# Tuning an antibody Fv against translation initiation factor IF-1

A tyrosine, set in a loop between a threonine and an aspartate, was the landmark of this site on IF-1 from Actinomycetota, a small protein that helps start bacterial translation. All structures and outcomes here were computed by a structure prediction model, and none was tested experimentally.

Target sequence: MSNDDYIKASGTVLQVMGNATFKVEVEGGLEVMAKAAGRMRRGRKIRILPGDKVEVEVSTYDPTKGRIVWRYR

Starting antibody: VH: QVQLQQSGAELAKPGASVNLSCKASGYTFINSYMHWVKQRPGQGLEWIGYIFPVLDHISYNQQFKDKATLTADKSSSTAYMQLSRLTYEDSSVYYCARSDYGSPESNELKVVWGTGTTVTVSS VL: DVLMTQIPLSLPVSLGDQASISCRSSQNLVDDDGDTHLEWYLQKPGQSPKLLIYKVSNRASGVPDRFSGSGSGTDFTLKISRVEAEDLGVYYCFQNLRRPATFGSGTKLEIK

The two are predicted to dock like this:
């Protein structure tokens, strides 16, 4: 099975929530609770801080949930 | 109070197109998924697709990809579905439905359906 | 596509009976957090569908406690402990975790 459609959005980390979970404001003002994707945690630990710009995959069934798949810079 | 007001019944000839509307009130239109569903007379429900207006994201059931076009007007909180190249098989009731889990804290699913728009394709 | 198979297609009952409707999905409906996403809807004659149950067993707001959902994996059940006249109509299971979202074929609950 190929990946289902997913919703990509750029955002800014507002708050670190712990357990690799972050509150992110994406375009349009939508706030998403996003967990760092497994690929981002595997191998090398990446520190994500408030103010960082990230790419989030927003859930297709719950707009308040997502995954951080990329951190810019 | 969440309400979805759907446009009135449509009578169309084969080969034509129709535009259906679904005007939303009582919630933040752009932050929720708006689904469209087909129901032929006396038949079950078929999912057509959804639009997520805040991110301009649209997902179609492949069966409807060449039949339905979903759009939204954020300023009027109105979702639209155009049905093109109509055939008799397109005669159905078409529903819009708003699906939303609210906040991360509530995690309660809420779904509101419109009252449906009947499309009749007749020579 | 996820095929949603409902059994039975028609369920004649007497008022006060218990009713049980089965739904089987062709794929599991478990998200990355371990939640299972299976919904039940009721469409009464002449009306739009109404959500009854989400995530297998959670009753939507305003749904009487005589409705209960259960199941795991790919096998799900909706039960009505004591059928009332207002419960008559067509019941659909539905999934929106896998694309395309899909409904079951429906189970008509009707009086014997």
């Amino acid at each position: 099975m190929s990946n289902d459609d997913y919703i990509k959005a750029s955002g800014t980390v507002l708050q670190v929530m712990g357990n690799a979970t972050f509150k992110v404001e994406v375009e349009g003002g939508l706030e998403v609770m996003a967990k760092a994707a497994g690929r981002m945690r595997r191998g090398r630990k990446i520190r994500i801080l408030p103010g960082d710009k990230v790419e989030v995959e927003v859930s297709t069934y719950d707009p308040t949930k997502g995954r951080i798949v990329w951190r810019y810079r | 109070q969440v309400q979805l007001q759907q446009s009135g019944a449509e009578l169309a000839k084969p080969g034509a197109s129709v535009n259906l509307s679904c005007k939303a009130s009582g919630y933040t239109f752009i932050n929720s998924y708006m689904h469209w569903v087909k129901q032929r007379p006396g038949q079950g429900l078929e999912w057509i697709g959804y639009i997520f207006p805040v991110l301009d994201h649209i997902s179609y059931n492949q069966q409807f990809k060449d039949k339905a076009t979903l759009t939204a007007d954020k300023s009027s909180s109105t979702a639209y579905m155009q049905l093109s190249r109509l055939t008799y098989e397109d005669s159905s009731v078409y529903y819009c439905a708003r699906s939303d889990y609210g906040s991360p804290e509530s995690n309660e699913l809420k779904v509101v359906w419109g009252t449906g728009t009947t499309v009749t394709v007749s020579s | 596509d996820v095929l949603m198979t409902q059994i039975p297609l028609s369920l004649p009952v007497s008022l006060g009976d218990q009713a049980s409707i089965s739904c089987r999905s062709s794929q599991n409906l478990v998200d990355d957090d371990g939640d299972t996403h299976l919904e039940w809807y009721l469409q009464k004659p002449g009306q739009s569908p109404k959500l009854l149950i989400y995530k297998v067993s959670n009753r939507a707001s305003g749904v009487p406690d005589r409705f209960s959902g259960s199941g795991s994996g790919t096998d799900f059940t909706l039960k009505i402990s004591r059928v009332e006249a207002e419960d008559l109509g067509v019941y659909y299971c539905f999934q929106n975790l896998r694309r395309p979202a899909t409904f079951g074929s429906g189970t008509k609950l009707e009086i014997k």

Numbering is sequential along each chain. Antibody residues are labelled heavy or light, and unlabelled residues belong to the target. At the start, the light chain gathered around that tyrosine, Tyr61, while heavy CDR2 covered a greasy patch of Ile7, Ala9 and Leu30.

## The heavy-chain loops and light CDR3

Step 1 combined heavy N31Y, Y33R, V54A and N107E, and the variant was predicted to bind about as well as the starting design. Heavy Arg33 hydrogen-bonded to the backbone of Thr60, where the tyrosine had used Ser59. Heavy Tyr31 left Leu30 for Gly28 and Gly29, while heavy Ala54 and Glu107 made no lasting contact. Gains and losses may have cancelled, and the changes were not kept.

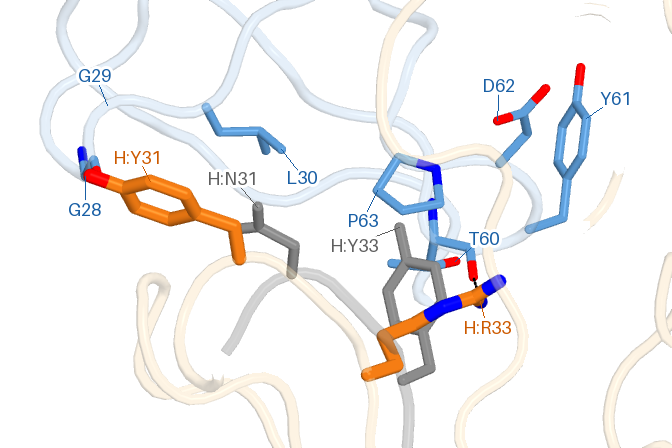
Heavy Y33R and N31Y near Gly28, Leu30, Thr60 and Pro63, with old side chains gray, new ones orange and target residues blue. These views use one predicted model apiece and draw its polar contacts as dashes; the text counts only contacts that most of the models share.

Step 2 tried heavy L55R and P104N with light L97F and R98N. Predicted affinity fell far below that of the starting design. The model could not place this variant reliably, so its contacts were unknown. Heavy Leu55 had covered Ile7 and Ala9, heavy Pro104 had met Met33, and light Leu97 had touched Tyr61, so several nonpolar contacts were at risk together.

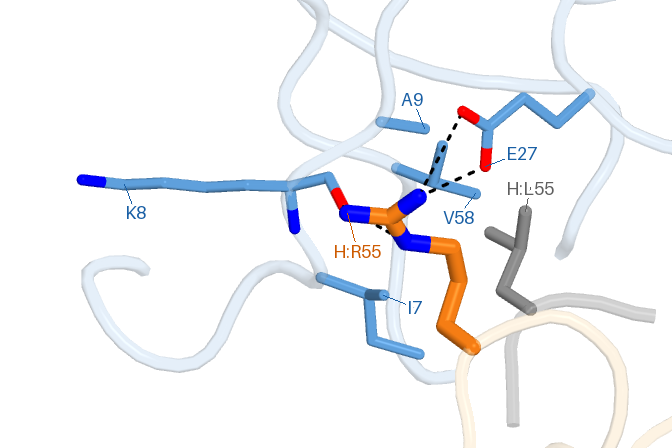
Heavy L55R with Ile7, Ala9 and Glu27.

With light R98I, step 3, the modelled association was on par with the starting design. Neither side chain held onto the target, which probably explained the indifference. The arginine stayed.

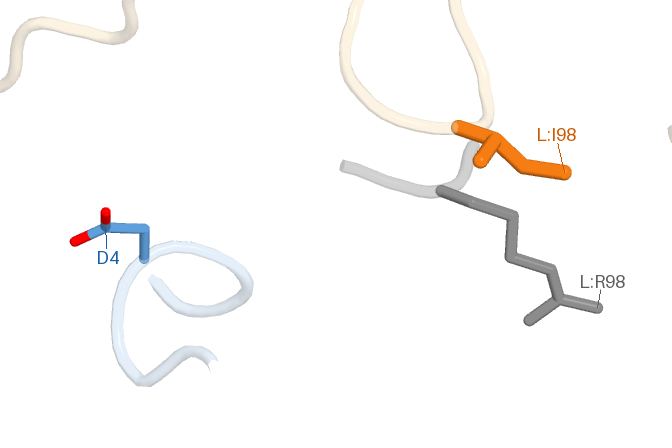
Light R98I with Asp4.

After step 4, heavy Y33F, Y50D and L55I with light R99Y, predicted affinity decreased sharply. Heavy Phe33 still packed but lacked the hydroxyl to bond with Ser59. Heavy Asp50 lost Thr60, heavy Ile55 lost Glu27, and light Tyr99 traded Asp4 for Asp5 and Thr60. No single change could be blamed.

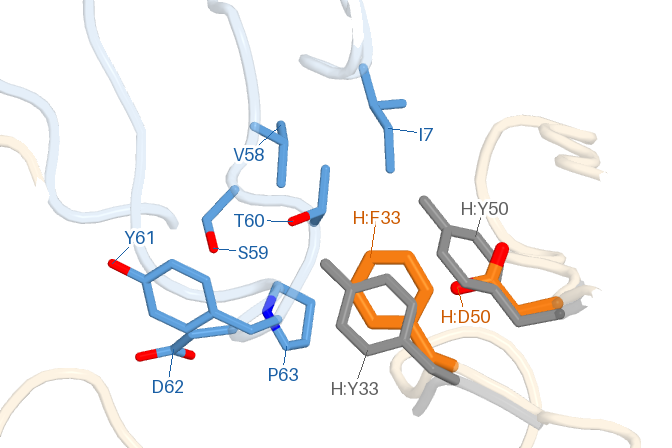
Heavy Y33F and Y50D with Ile7, Ser59, Thr60 and Pro63.

## Around Tyr61 and Ile7

Step 5 was light D31S, which according to the prediction bound better than the starting design and became the best design so far. The serine kept the hydrogen bond and packing with Tyr61 but gave up a salt bridge to Lys65. Next door, light Asp32 gained contacts with Ser2 and Asp4. Removing a charge may have helped this acidic loop approach the target's acidic N-terminus.

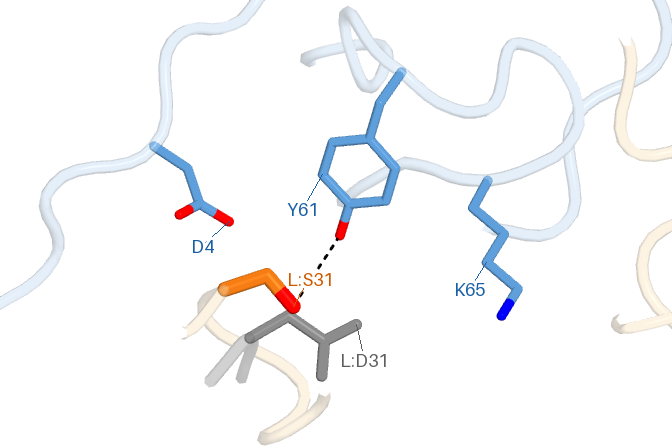
Light D31S with Asp4, Tyr61 and Lys65.

Step 6 paired heavy H57F with light H37Y, and predicted affinity was retained. Light Tyr37 kept Tyr61 and added hydrogen bonds to Asp62 and Lys65, while heavy Phe57 added Thr60 to its Ile7 contact. Light Asp32 let go of Ser2, perhaps offsetting these gains. The pair was set aside.

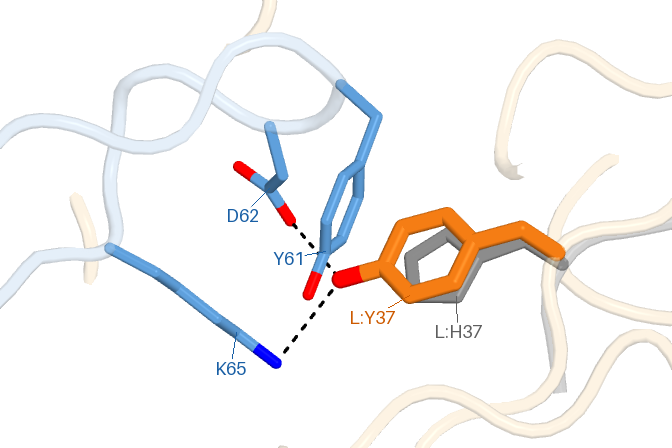
Light H37Y with Tyr61, Asp62 and Lys65, the old binder overlaid on the new pose.

For heavy H57F alone, step 7, the computed association matched the best design so far. Either ring lay against Ile7, so the two seemed interchangeable here, and the histidine stayed.

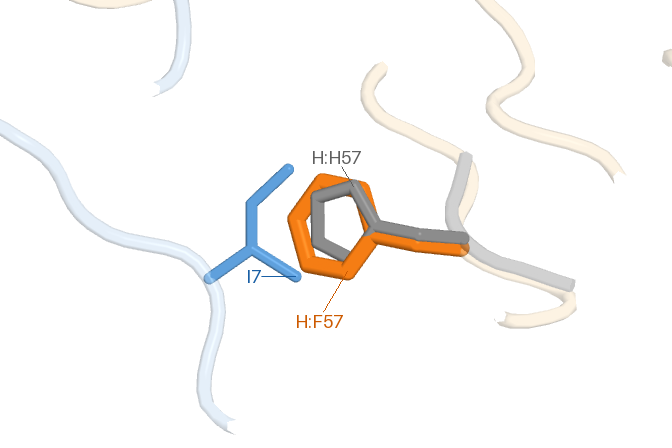
Heavy H57F with Ile7.

Following step 8, heavy Y33P, F52Y and L55S with light R99Y, modelled affinity dropped steeply. Heavy Pro33 could not donate a hydrogen bond to Ser59, heavy Tyr52 lost Leu30 and Pro63, and heavy Ser55 lost Ala9 and Glu27. Light Tyr99 gave up a salt bridge to Asp5. Thinner coverage of the greasy patch was one likely cost.

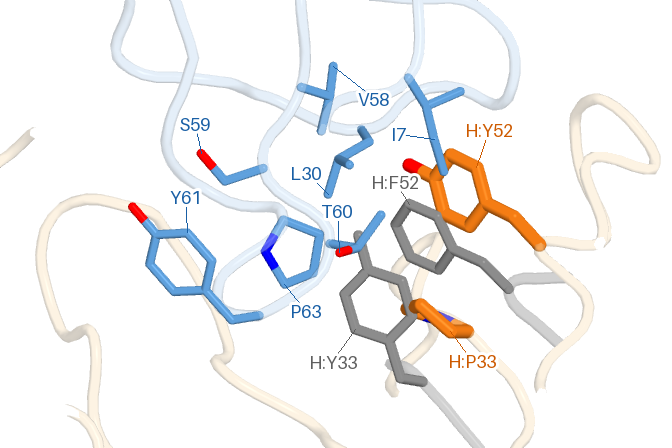
Heavy Y33P and F52Y with Ile7, Leu30, Thr60 and Pro63.

Step 9 brought heavy H57V, G102H and P104V with light D32N, a variant predicted to bind far worse than the best design so far. Heavy Val57 still reached Ile7, but heavy His102 and Val104 had no stable contact, leaving Met33 and Thr64 without their proline partner. Light Asn32 removed a like-charge pairing with Asp4 but lost hydrogen bonds to Ser2 and Tyr6.

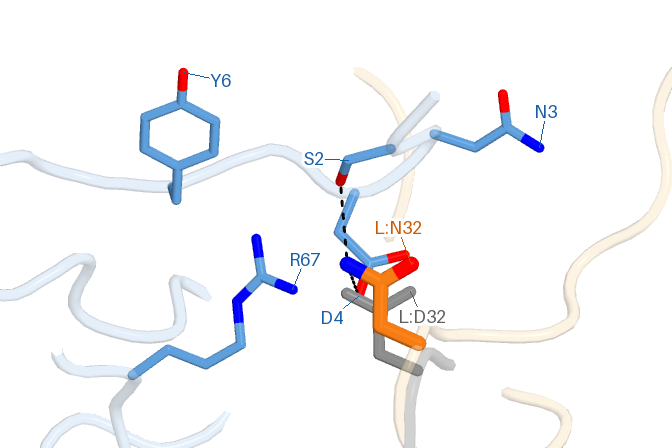
Light D32N with Ser2, Asp4 and Tyr6.

With heavy Y33Q in step 10, predicted affinity held level. The glutamine shed the ring's packing on Ile7, Thr60 and Pro63 but hydrogen-bonded to the Thr60 backbone. Like the arginine of step 1, it suggested that a backbone bond mattered more here than a ring. It was not kept.

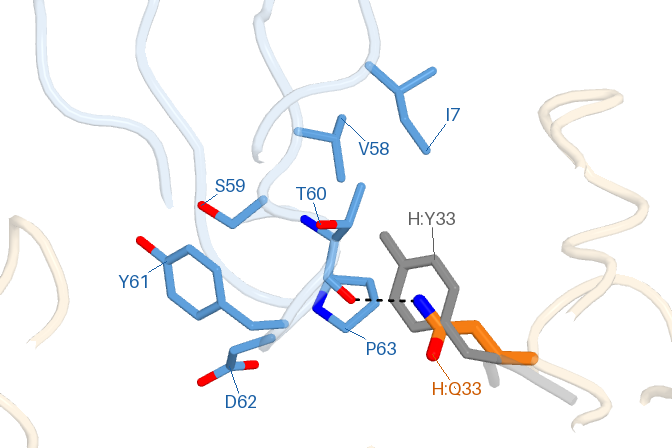
Heavy Y33Q with Ile7, Ser59, Thr60 and Pro63.

## The strand face and Asp62

Step 11 joined heavy L55Y to light H37Y. The modelled association was favored over the best design so far, and both changes were carried forward. Heavy Tyr55 spanned Ile7, Ala9, Glu27 and Leu30, where the leucine had been reaching only Ala9 and Glu27. Light Tyr37 again bonded to Asp62 and Lys65. A flat ring plausibly suited the strand face, though neither change was tested alone.

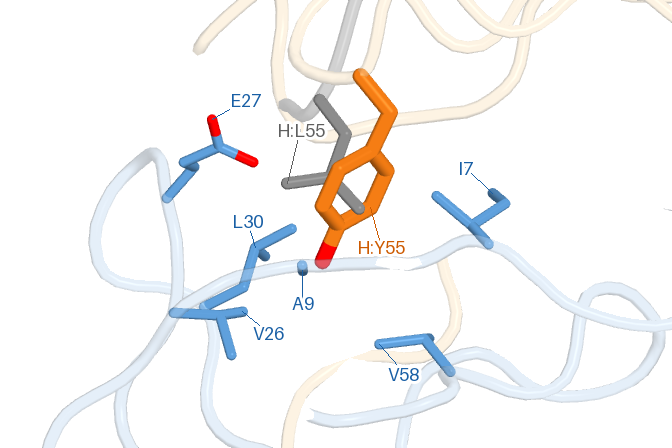
Heavy L55Y with Ile7, Ala9, Glu27 and Leu30.

After heavy Y55W and S59R in step 12, computed affinity decreased greatly. Heavy Trp55 left Ala9 for Val26 and Val58, and heavy Arg59 turned a grazing contact with Asp4 into a salt bridge. Both looked reasonable, and the contacts did not explain the drop.

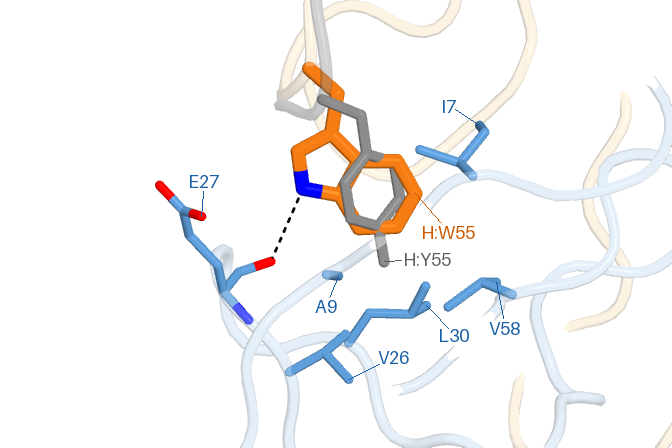
Heavy Y55W with Ile7, Ala9, Val26, Leu30 and Val58.

Step 13, heavy H57F with light K55N, was predicted to bind far worse than the best design so far. Heavy Phe57 packed against Ile7 and Thr60, while light Asn55 lost the lysine's salt bridge to Asp62. Since heavy H57F had been neutral earlier, suspicion fell on light K55N, although the background had changed.

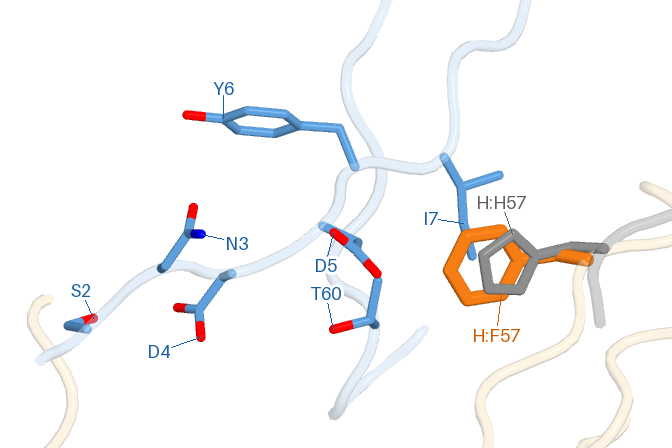
Heavy H57F with Asp4, Ile7 and Thr60.

Step 14 combined heavy Y33W and I58T with light Y37H and R99H, and predicted affinity was much diminished. Heavy Trp33 packed more broadly but lost the Thr60 backbone bond. Light His37 lost the bonds to Asp62 and Lys65, light His99 only grazed Thr60, and heavy Thr58 stayed clear of the target. The missing hydrogen bonds were a plausible cause.

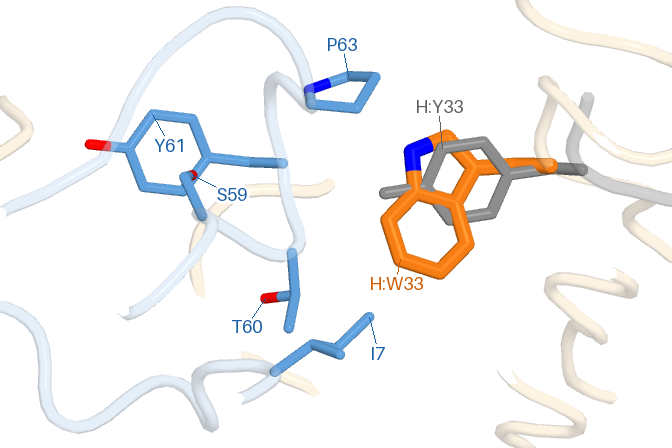
Heavy Y33W with Ile7, Thr60 and Pro63.

## The N-terminus and the Met33 edge

For step 15, heavy Y33Q and H57F with light S31D and A101G, the predicted association was favored over the best design so far, and all four changes were kept. Heavy Gln33 preserved the Thr60 backbone bond, heavy Phe57 spread from Ile7 onto Asp4 and Thr60, and heavy Ile58 and Tyr60 picked up Met1 and Asn3. Light Asp31 regained its Lys65 salt bridge, and light Gly101 made no contact.

Both heavy changes had been neutral alone, and light S31D reversed step 5, so their value probably depended on context. Light Lys55 also lost its bridge to Asp62, so that bridge alone was unlikely to explain step 13.

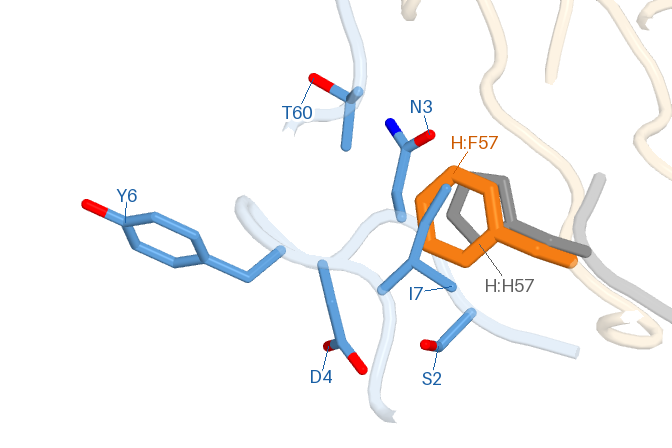
Heavy H57F with Asn3, Asp4, Ile7 and Thr60.

With heavy P104V and light Y37R in step 16, predicted affinity decreased, and the pair was dropped. Heavy Val104 kept the proline's contacts and added Lys23. Light Arg37 formed a salt bridge with Asp62, but it left Tyr61 and put positive charge beside Lys65. A neutral hydroxyl may have fitted better between these opposite charges, though the effect was not isolated.

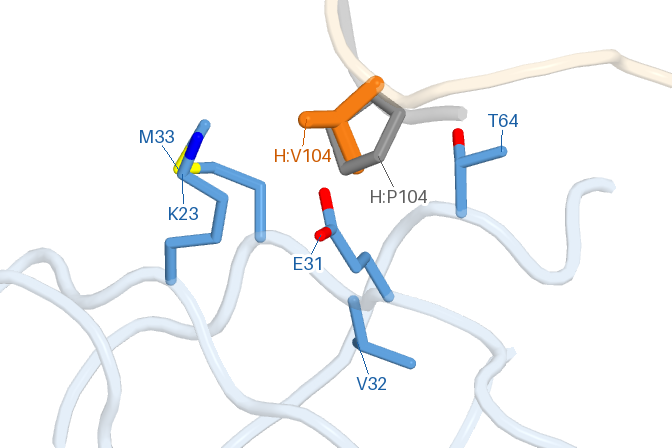
Heavy P104V with Lys23, Glu31, Val32, Met33 and Thr64.

## What IF-1 wants from a binder

The best design overall came from step 15 and was predicted to bind far better than the start, with a confidently modelled interface. It carried heavy Y33Q, L55Y and H57F with light H37Y and A101G.

Final antibody: VH: QVQLQQSGAELAKPGASVNLSCKASGYTFINSQMHWVKQRPGQGLEWIGYIFPVYDFISYNQQFKDKATLTADKSSSTAYMQLSRLTYEDSSVYYCARSDYGSPESNELKVVWGTGTTVTVSS VL: DVLMTQIPLSLPVSLGDQASISCRSSQNLVDDDGDTYLEWYLQKPGQSPKLLIYKVSNRASGVPDRFSGSGSGTDFTLKISRVEAEDLGVYYCFQNLRRPGTFGSGTKLEIK

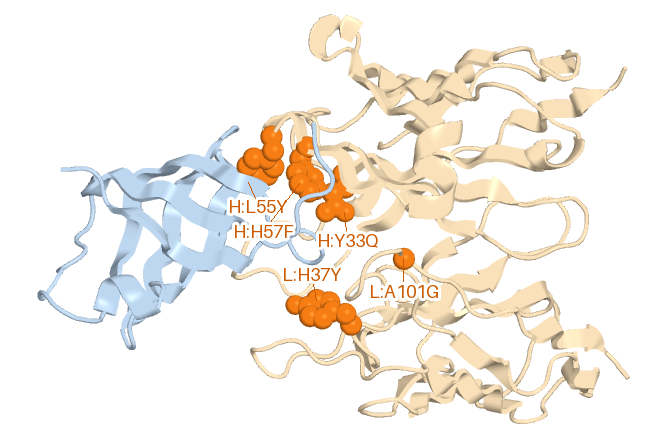
The whole final complex, with the target pale blue, the binder pale orange and side chains that differ from the start as orange spheres.

The predictions favored aromatic cover over Ile7, Ala9 and Leu30, supplied by heavy Phe52, Tyr55 and Phe57. At heavy 33 they favored a side chain able to donate a hydrogen bond to the backbone around Thr60, and at heavy 104 they retained proline against Met33 and Thr64.

Around Tyr61, the favored arrangement had light Leu97 packing on the ring and light Tyr37 bonding to both Asp62 and Lys65. Light Asp31, Asp33 and Asp35 paired with Lys65, although serine also served at light 31. Light Arg99 met the acidic N-terminus at Asp5.

The predictions disfavored designs with phenylalanine, proline or tryptophan at heavy 33, with arginine, isoleucine, serine or tryptophan at heavy 55, or with arginine at light 37. They also disfavored those replacing heavy Pro104, light Lys55 or light Arg99. All of these changes came in combinations, so they are cautions rather than individual verdicts.